# Designing a nanobody against HPr

The target was the phosphocarrier protein HPr from Eubacteriales.

Target sequence: MLTKTFTIQFPEGLHARPASELTKVCQKFKSEVVLEKSERTVNPKSIIGILSLGATKGDAITVTTEGEDEQEAMLAIEAFMHKTEI

Starting nanobody, numbered sequentially along its chain: QVQLQESGGGLVQAGGSLRLSCAASGGTVSTYHMGWFRQAPGKEREFVAASLARNGRTYYADSVRGRFTISRDNAKNTVYLEMNSLKPEDTAVYYCAAQDPRSAYSPSTDPPLFWGQGTQVTVSS

A model of the two together, with the target as the first chain:
Amino acid sequence: MLTKTFTIQFPEGLHARPASELTKVCQKFKSEVVLEKSERTVNPKSIIGILSLGATKGDAITVTTEGEDEQEAMLAIEAFMHKTEI
Amino acid sequence: QVQLQESGGGLVQAGGSLRLSCAASGGTVSTYHMGWFRQAPGKEREFVAASLARNGRTYYADSVRGRFTISRDNAKNTVYLEMNSLKPEDTAVYYCAAQDPRSAYSPSTDPPLFWGQGTQVTVSS
Repeated sequence: MLTKTFTIQFPEGLHARPASELTKVCQKFKSEVVLEKSERTVNPKSIIGILSLGATKGDAITVTTEGEDEQEAMLAIEAFMHKTEI
Repeated sequence: QVQLQESGGGLVQAGGSLRLSCAASGGTVSTYHMGWFRQAPGKEREFVAASLARNGRTYYADSVRGRFTISRDNAKNTVYLEMNSLKPEDTAVYYCAAQDPRSAYSPSTDPPLFWGQGTQVTVSS
């Protein structure tokens, strides 16, 4: 089980386009993935889940990955989170 | 389990308008996150719009923002997608989807999206 915290850098936050891309990233992996913001947790393999966090630029998001490919999942999510535009 | 039935699709000329309806049974739409997705021929299904259960906030894909509006009628247990200023590139099968915000965020399962069967929208030039 791996856990890392990221700061949202997208100007629009985790809205439609970034949310769709993050969903696609997470769906590539068999590991369980959880996003947490302010004590709310969602499964990012659903775009509606990501949108429900209401994350905006500057918000802290904690990502947890657990499973066979948990390291690969975390690396892919980290690469995504460091982007400033999609 | 919630079941979703879309209607209101059809043929329309560019610049025209349509309203899609998504009637729900077996669940109450006011308690679900609701969304619209679409799939054009030869393309993957893409997000169009969402309305969140908890705070009612709406989200739109960039390609439809300002032209499409998602709304709810809780008395009719129905969600709508109002589509204005339609373009040929909006041609697709449109799907309604629901997600229970109370669904378990279990590490062992993916959260289910409940899908309707789809309704065809065709925009002629």

All structures and binding effects described here were predicted from computer models, not measured.

## The CDR2 and CDR3 loops

The first variant changed L to H at position 52 of the binder, in CDR2, where the leucine lay against target L51. Predicted affinity fell sharply relative to the parent sequence, the best design at that point. The model could not place the variant reliably. A polar imidazole was probably a poor substitute for a hydrocarbon side chain facing another leucine.

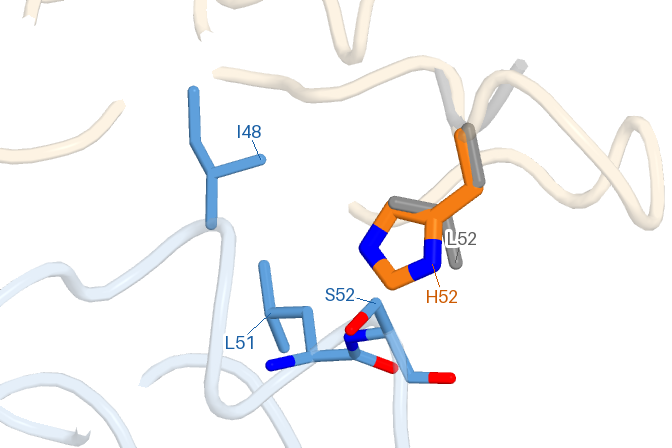
L to H at position 52, overlaid on the parent's pose near target I48, L51 and S52, with the old side chain gray, the new one orange and target residues blue. Only one of the repeated predictions is pictured each time, with dashes for its possible hydrogen bonds; only those that persist from model to model count as bonds in the text.

Next came P to F at position 107, in CDR3, where the proline only grazed target E32. With this mutation, the binder was expected to grip far more loosely than the parent, and no dependable docking emerged. So faint a contact could hardly explain the loss, but the large ring may have crowded the interface, or the loop may have missed proline's stiffness.

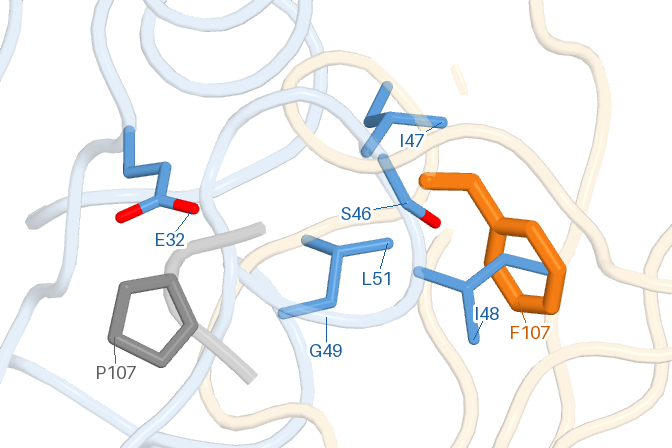
P to F at position 107, overlaid on the parent's pose near target E32, S46, I47 and I48.

Also in CDR3, the binder's Y105 rested on target T41, V42 and N43, and the mutation was Y to F at position 105. The model indicated a much weaker interface, with the binder's placement uncertain. Only a hydroxyl had been removed, so a polar tip may have been useful here, although the contacts showed no hydrogen bond to account for that.

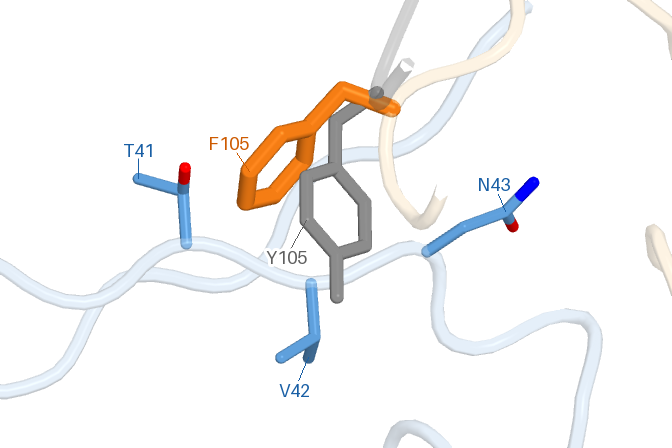
Y to F at position 105, with target T41, V42 and N43.

Back in CDR2, Y to L at position 59 replaced a tyrosine that sat against target H15 and L51. The predicted result was a large loss of binding, without a trustworthy model of the complex. Leucine kept the hydrophobic character but lacked the broad, flat ring, which may have been what covered these target residues.

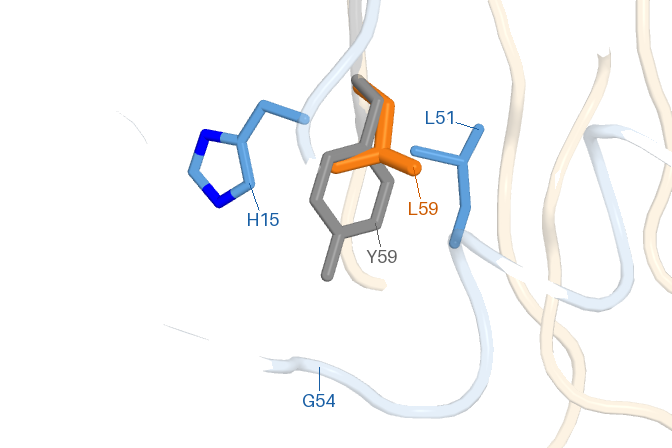
Y to L at position 59, overlaid on the parent's pose near target H15, L51 and G54.

The same tyrosine, with its contacts to target H15 and L51, was then exchanged in Y to V at position 59. The computed reading was a probable loss in affinity, though a less severe one than with leucine. Again the binding arrangement was unresolved. Both results suggested a preference for an aromatic ring, but why the smaller valine cost less was unclear.

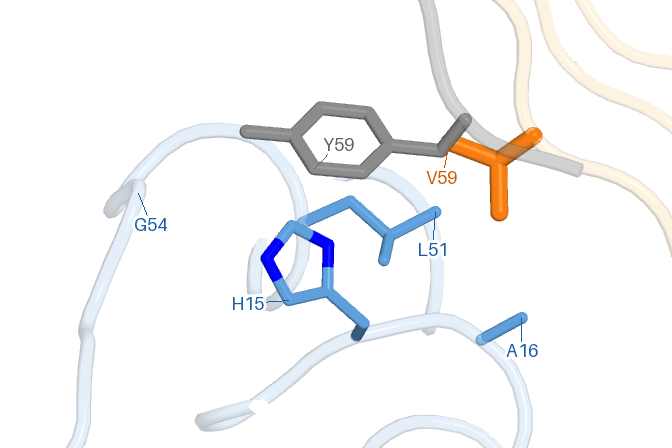
Y to V at position 59, with target H15, A16, L51 and G54.

## The two ends of CDR3

The following variant carried P to L at position 112, where the proline made no lasting contact with the target. It was predicted to be a stronger binder and became the parent sequence. The new leucine settled against N43, K45 and S46 in a target loop. Although these residues are polar, their backbone and side-chain carbons offer surface to pack on, and leucine probably reached what the compact proline could not.

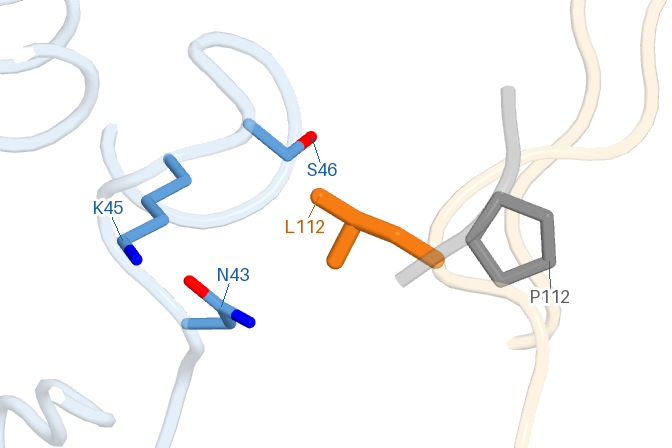
P to L at position 112, with target N43, K45 and S46.

In this new parent, the binder's Q99 hydrogen-bonded to target S46 and leaned on target I48. The mutation was Q to R at position 99. Modelled affinity decreased steeply, and the variant found no convincing position on the target. Arginine is longer than glutamine and charged, so it may have been unable to reproduce the hydrogen bond in the space available.

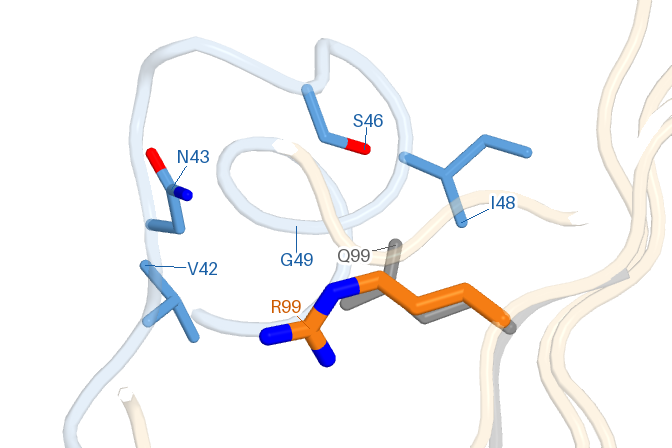
Q to R at position 99, with target N43, S46, I48 and G49.

## Around target I48 and S52

One variant combined H to D at position 33, Q to E at position 99, Y to S at position 105 and L to F at position 112. The binder's H33, in CDR1, lay on target I48 and S52, while its Q99 and L112 made the contacts just described; its Y105 no longer touched the target consistently. Once these mutations were made, the predicted grip was far looser, and the docking became uncertain. Two acidic groups near the hydrophobic target I48 may have been costly, but no single mutation could be blamed.

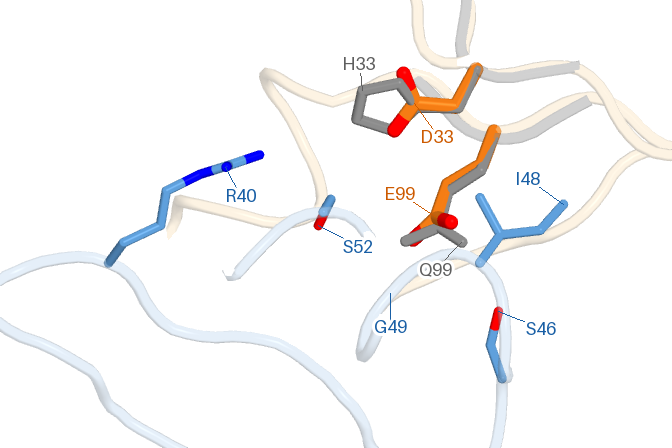
Q to E at position 99 and H to D at position 33, overlaid on the parent's pose near target S46, I48 and S52.

Another joined L to F at position 52, P to I at position 101, P to I at position 107 and L to I at position 113. The binder's L52 now lay against target S52, and its P101 had no persistent contact. Its P107 brushed target E32, and its L113 brushed target S46 and I48. According to the model, the set greatly weakened the interface, leaving no reliable arrangement. Extra bulk at position 52 and the removal of two loop-stiffening prolines were plausible causes that could not be separated.

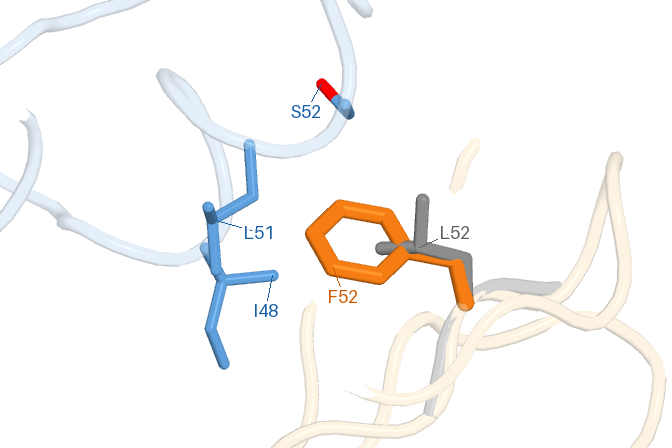
L to F at position 52, overlaid on the parent's pose near target I48, L51 and S52.

A single mutation, H to F at position 33, then replaced the histidine resting on target I48 and S52. The computed consequence was a major loss of binding, and the binder could not be positioned with confidence. Phenylalanine might seem a natural partner for isoleucine, but this site also bordered a serine. Histidine's smaller, partly polar ring may have suited that mixed surface better.

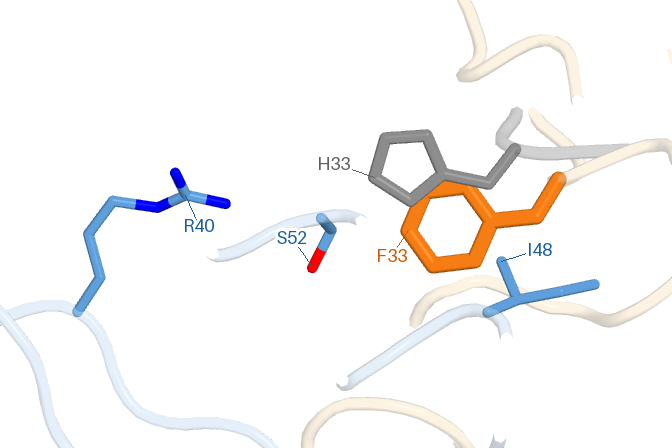
H to F at position 33, with target R40, I48 and S52.

The next variant brought together H to R at position 33, Y to L at position 59, P to I at position 107 and L to D at position 112. In the parent, these binder residues respectively met target I48 and S52, lay on L51, skimmed E32 and covered N43, K45 and S46. The prediction pointed to a large drop in affinity, with no credible docking. Leucine at position 59 had already fared badly alone, and two packing residues had become charged, so several causes were possible.

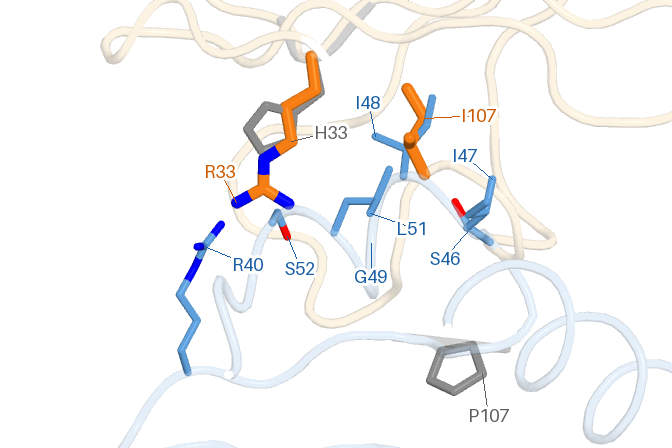
H to R at position 33 and P to I at position 107, overlaid on the parent's pose near target R40, I48, L51 and S52.

## Light contacts with target E32 and I48

In CDR3, S to A at position 108 removed the hydroxyl from a serine that only just reached target E32. This variant was about equal to the parent in predicted binding and was not carried forward. The alanine's backbone formed a hydrogen bond to target E32. A backbone bond needs no particular side chain, and the serine hydroxyl had apparently contributed little.

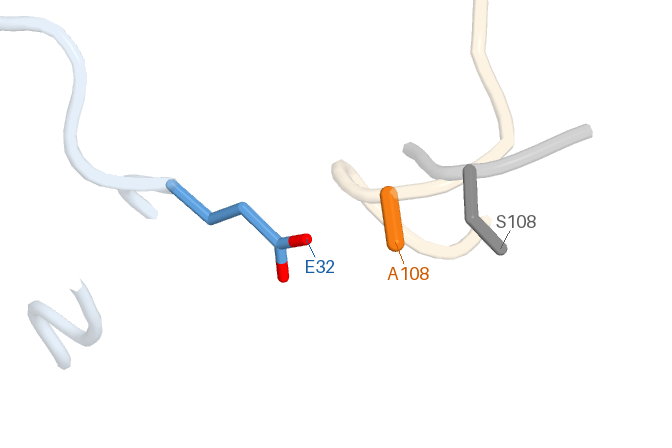
S to A at position 108, with target E32.

In CDR1, G to F at position 35 replaced a glycine that made only glancing contact with target I48. Computed affinity was far below the parent's, and the model offered no firm placement. Glycine has no side chain, so its role may have been to leave room for the target's isoleucine, room that a phenyl ring would occupy.

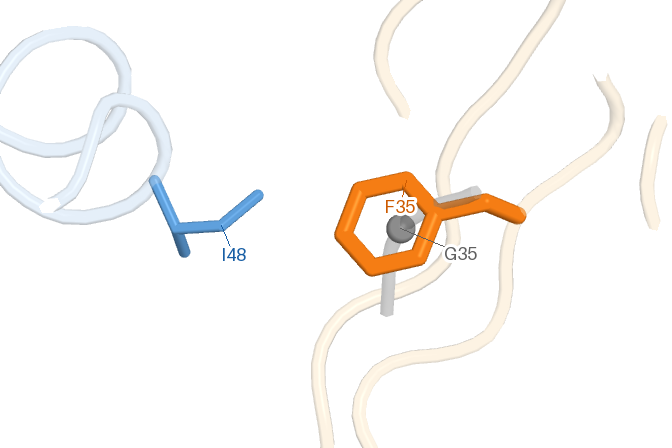
G to F at position 35, with target I48.

That glycine, at the fringe of target I48, was also mutated in G to E at position 35. With glutamate present, the binder was predicted to hold the target much more loosely, again without a well-defined complex. An aromatic and an acidic side chain had now given similar results, suggesting a shortage of space. Burying a charge beside isoleucine may have added to the cost.

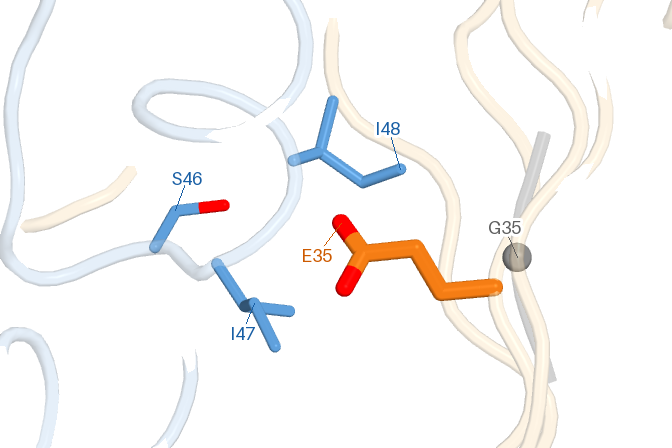
G to E at position 35, with target S46, I47 and I48.

## The middle of CDR3 and the CDR2 contact with L51

The mutation Y to R at position 105 replaced a tyrosine that had no regular target contact in the current parent. The model predicted a stronger interface, and this variant became the parent sequence. The arginine only brushed target N43, while the binder's Q99 lost its packing against target I48, so the contacts did not explain the gain. A flexible, polar side chain may have suited this edge, in keeping with the earlier cost of phenylalanine, although that was tested in a different parent.

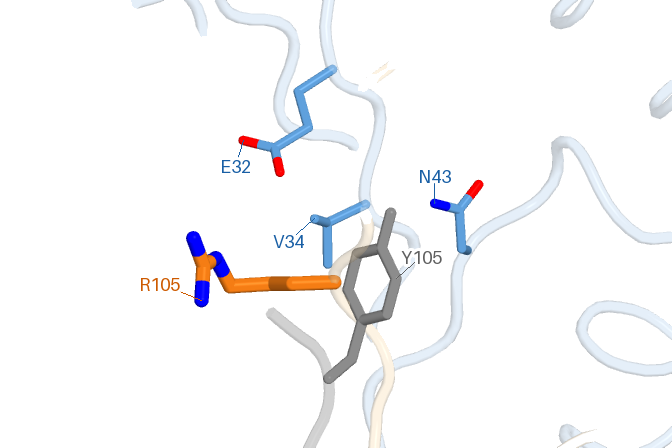
Y to R at position 105, with target E32, V34 and N43.

The next variant combined Y to F at position 59, A to I at position 104, P to Q at position 107 and D to E at position 110. The binder's Y59 lay on target L51 and hydrogen-bonded to its backbone. Its A104 touched target V42 and shared a backbone-to-backbone hydrogen bond with target N43. Its P107 grazed target E32, and its D110 had no stable contact. Together, the mutations gave a predicted improvement in binding, and all four passed into the parent sequence.

The binder's F59 stayed on target L51 without the hydrogen bond, consistent with the ring mattering more than the hydroxyl. Its I104 packed against target V34 and T41 and kept a backbone hydrogen bond to N43, while its Q107 and E110 made no lasting contacts. Isoleucine's greater reach across the target's strands was a plausible source of the gain, but no variant isolated it.

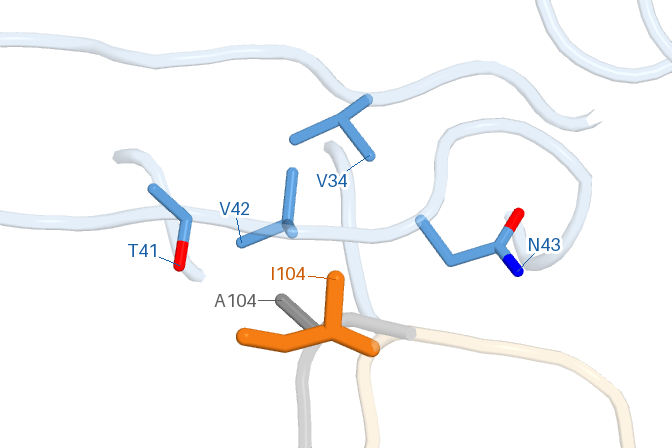
A to I at position 104, with target V34, T41, V42 and N43.

## Beside target S46 and I48

In this parent, Q to R at position 99 was tried again, replacing a glutamine that hydrogen-bonded to target S46. The modelled verdict was a heavy loss in affinity. The arginine lay against target I48 but made no bond to S46, and the binder's I104 lost contact with target V34. The longer side chain probably both gave up a useful polar interaction and shifted CDR3.

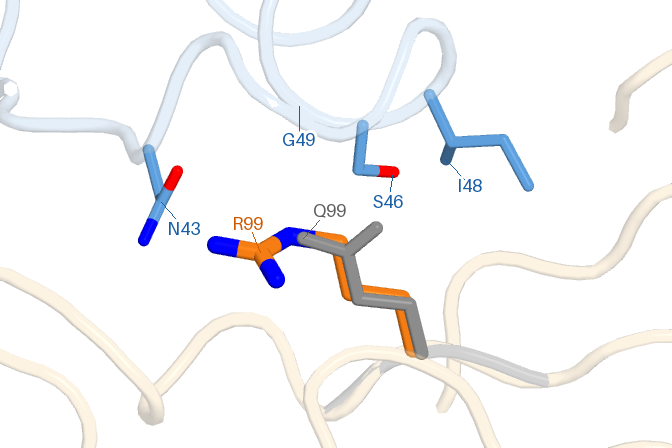
Q to R at position 99, with target N43, S46, I48 and G49.

The mutation H to D at position 33 was then made on its own, replacing the ring that covered target I48 and S52. This variant was a weaker binder than the parent in the prediction. Aspartate kept the contact with target I48 but not S52. The binder's I104 gained packing on target V42, and its Q107 on target E32, yet these did not compensate. With the phenylalanine result, this suggested that histidine's particular size and polarity let it span both target residues.

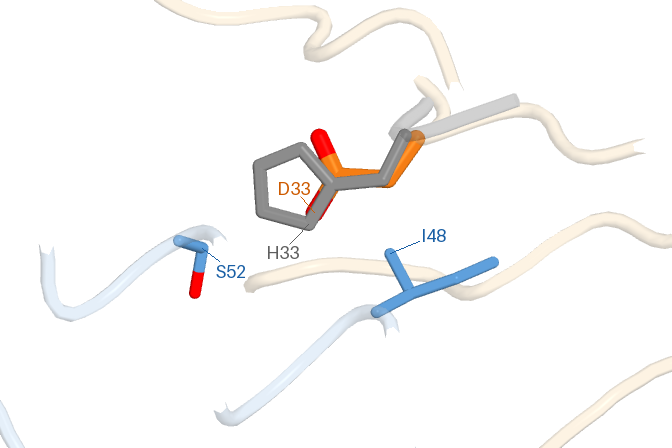
H to D at position 33, with target I48 and S52.

## What the target wants from a binder

The best design carried six mutations: Y to F at position 59, A to I at 104, Y to R at 105, P to Q at 107, D to E at 110 and P to L at 112. Its predicted binding was far better than the starting nanobody's, with moderate confidence in the modelled interface.

Final sequence: QVQLQESGGGLVQAGGSLRLSCAASGGTVSTYHMGWFRQAPGKEREFVAASLARNGRTFYADSVRGRFTISRDNAKNTVYLEMNSLKPEDTAVYYCAAQDPRSIRSQSTEPLLFWGQGTQVTVSS

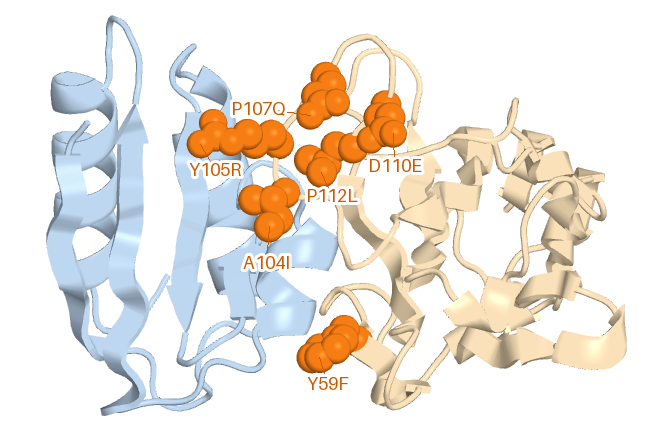
The whole final complex, with the target pale blue, the binder pale orange and side chains that differ from the start shown as orange spheres.

The predictions favored a binder that covered the target's hydrophobic helical residues I47, I48 and L51. The binder's framework F37 and F47, never varied, did much of this, with an aromatic ring at position 59 on target L51. Histidine was preferred at position 33, across target I48 and S52, along with leucine at 52 and the room left by glycine at 35. The binder's D62 formed a salt bridge with target R17, while its R54 remained near the like-charged target R40; neither was tested.

In CDR3, the predictions favored glutamine at position 99 to bond with target S46, and leucine at 112 against target N43, K45 and S46. Arginine at 105 helped despite little contact. Isoleucine at 104 fitted against target V34 and T41, though its support came only from a combined variant.

The predictions argued against bulk or charge at binder position 35, phenylalanine or aspartate at 33, histidine at 52, aliphatic side chains at 59, arginine at 99, and phenylalanine at 105 or 107. Overall, they favored preserving the close fit around target I48 and L51 while extending CDR3 packing onto the neighboring loop and strands.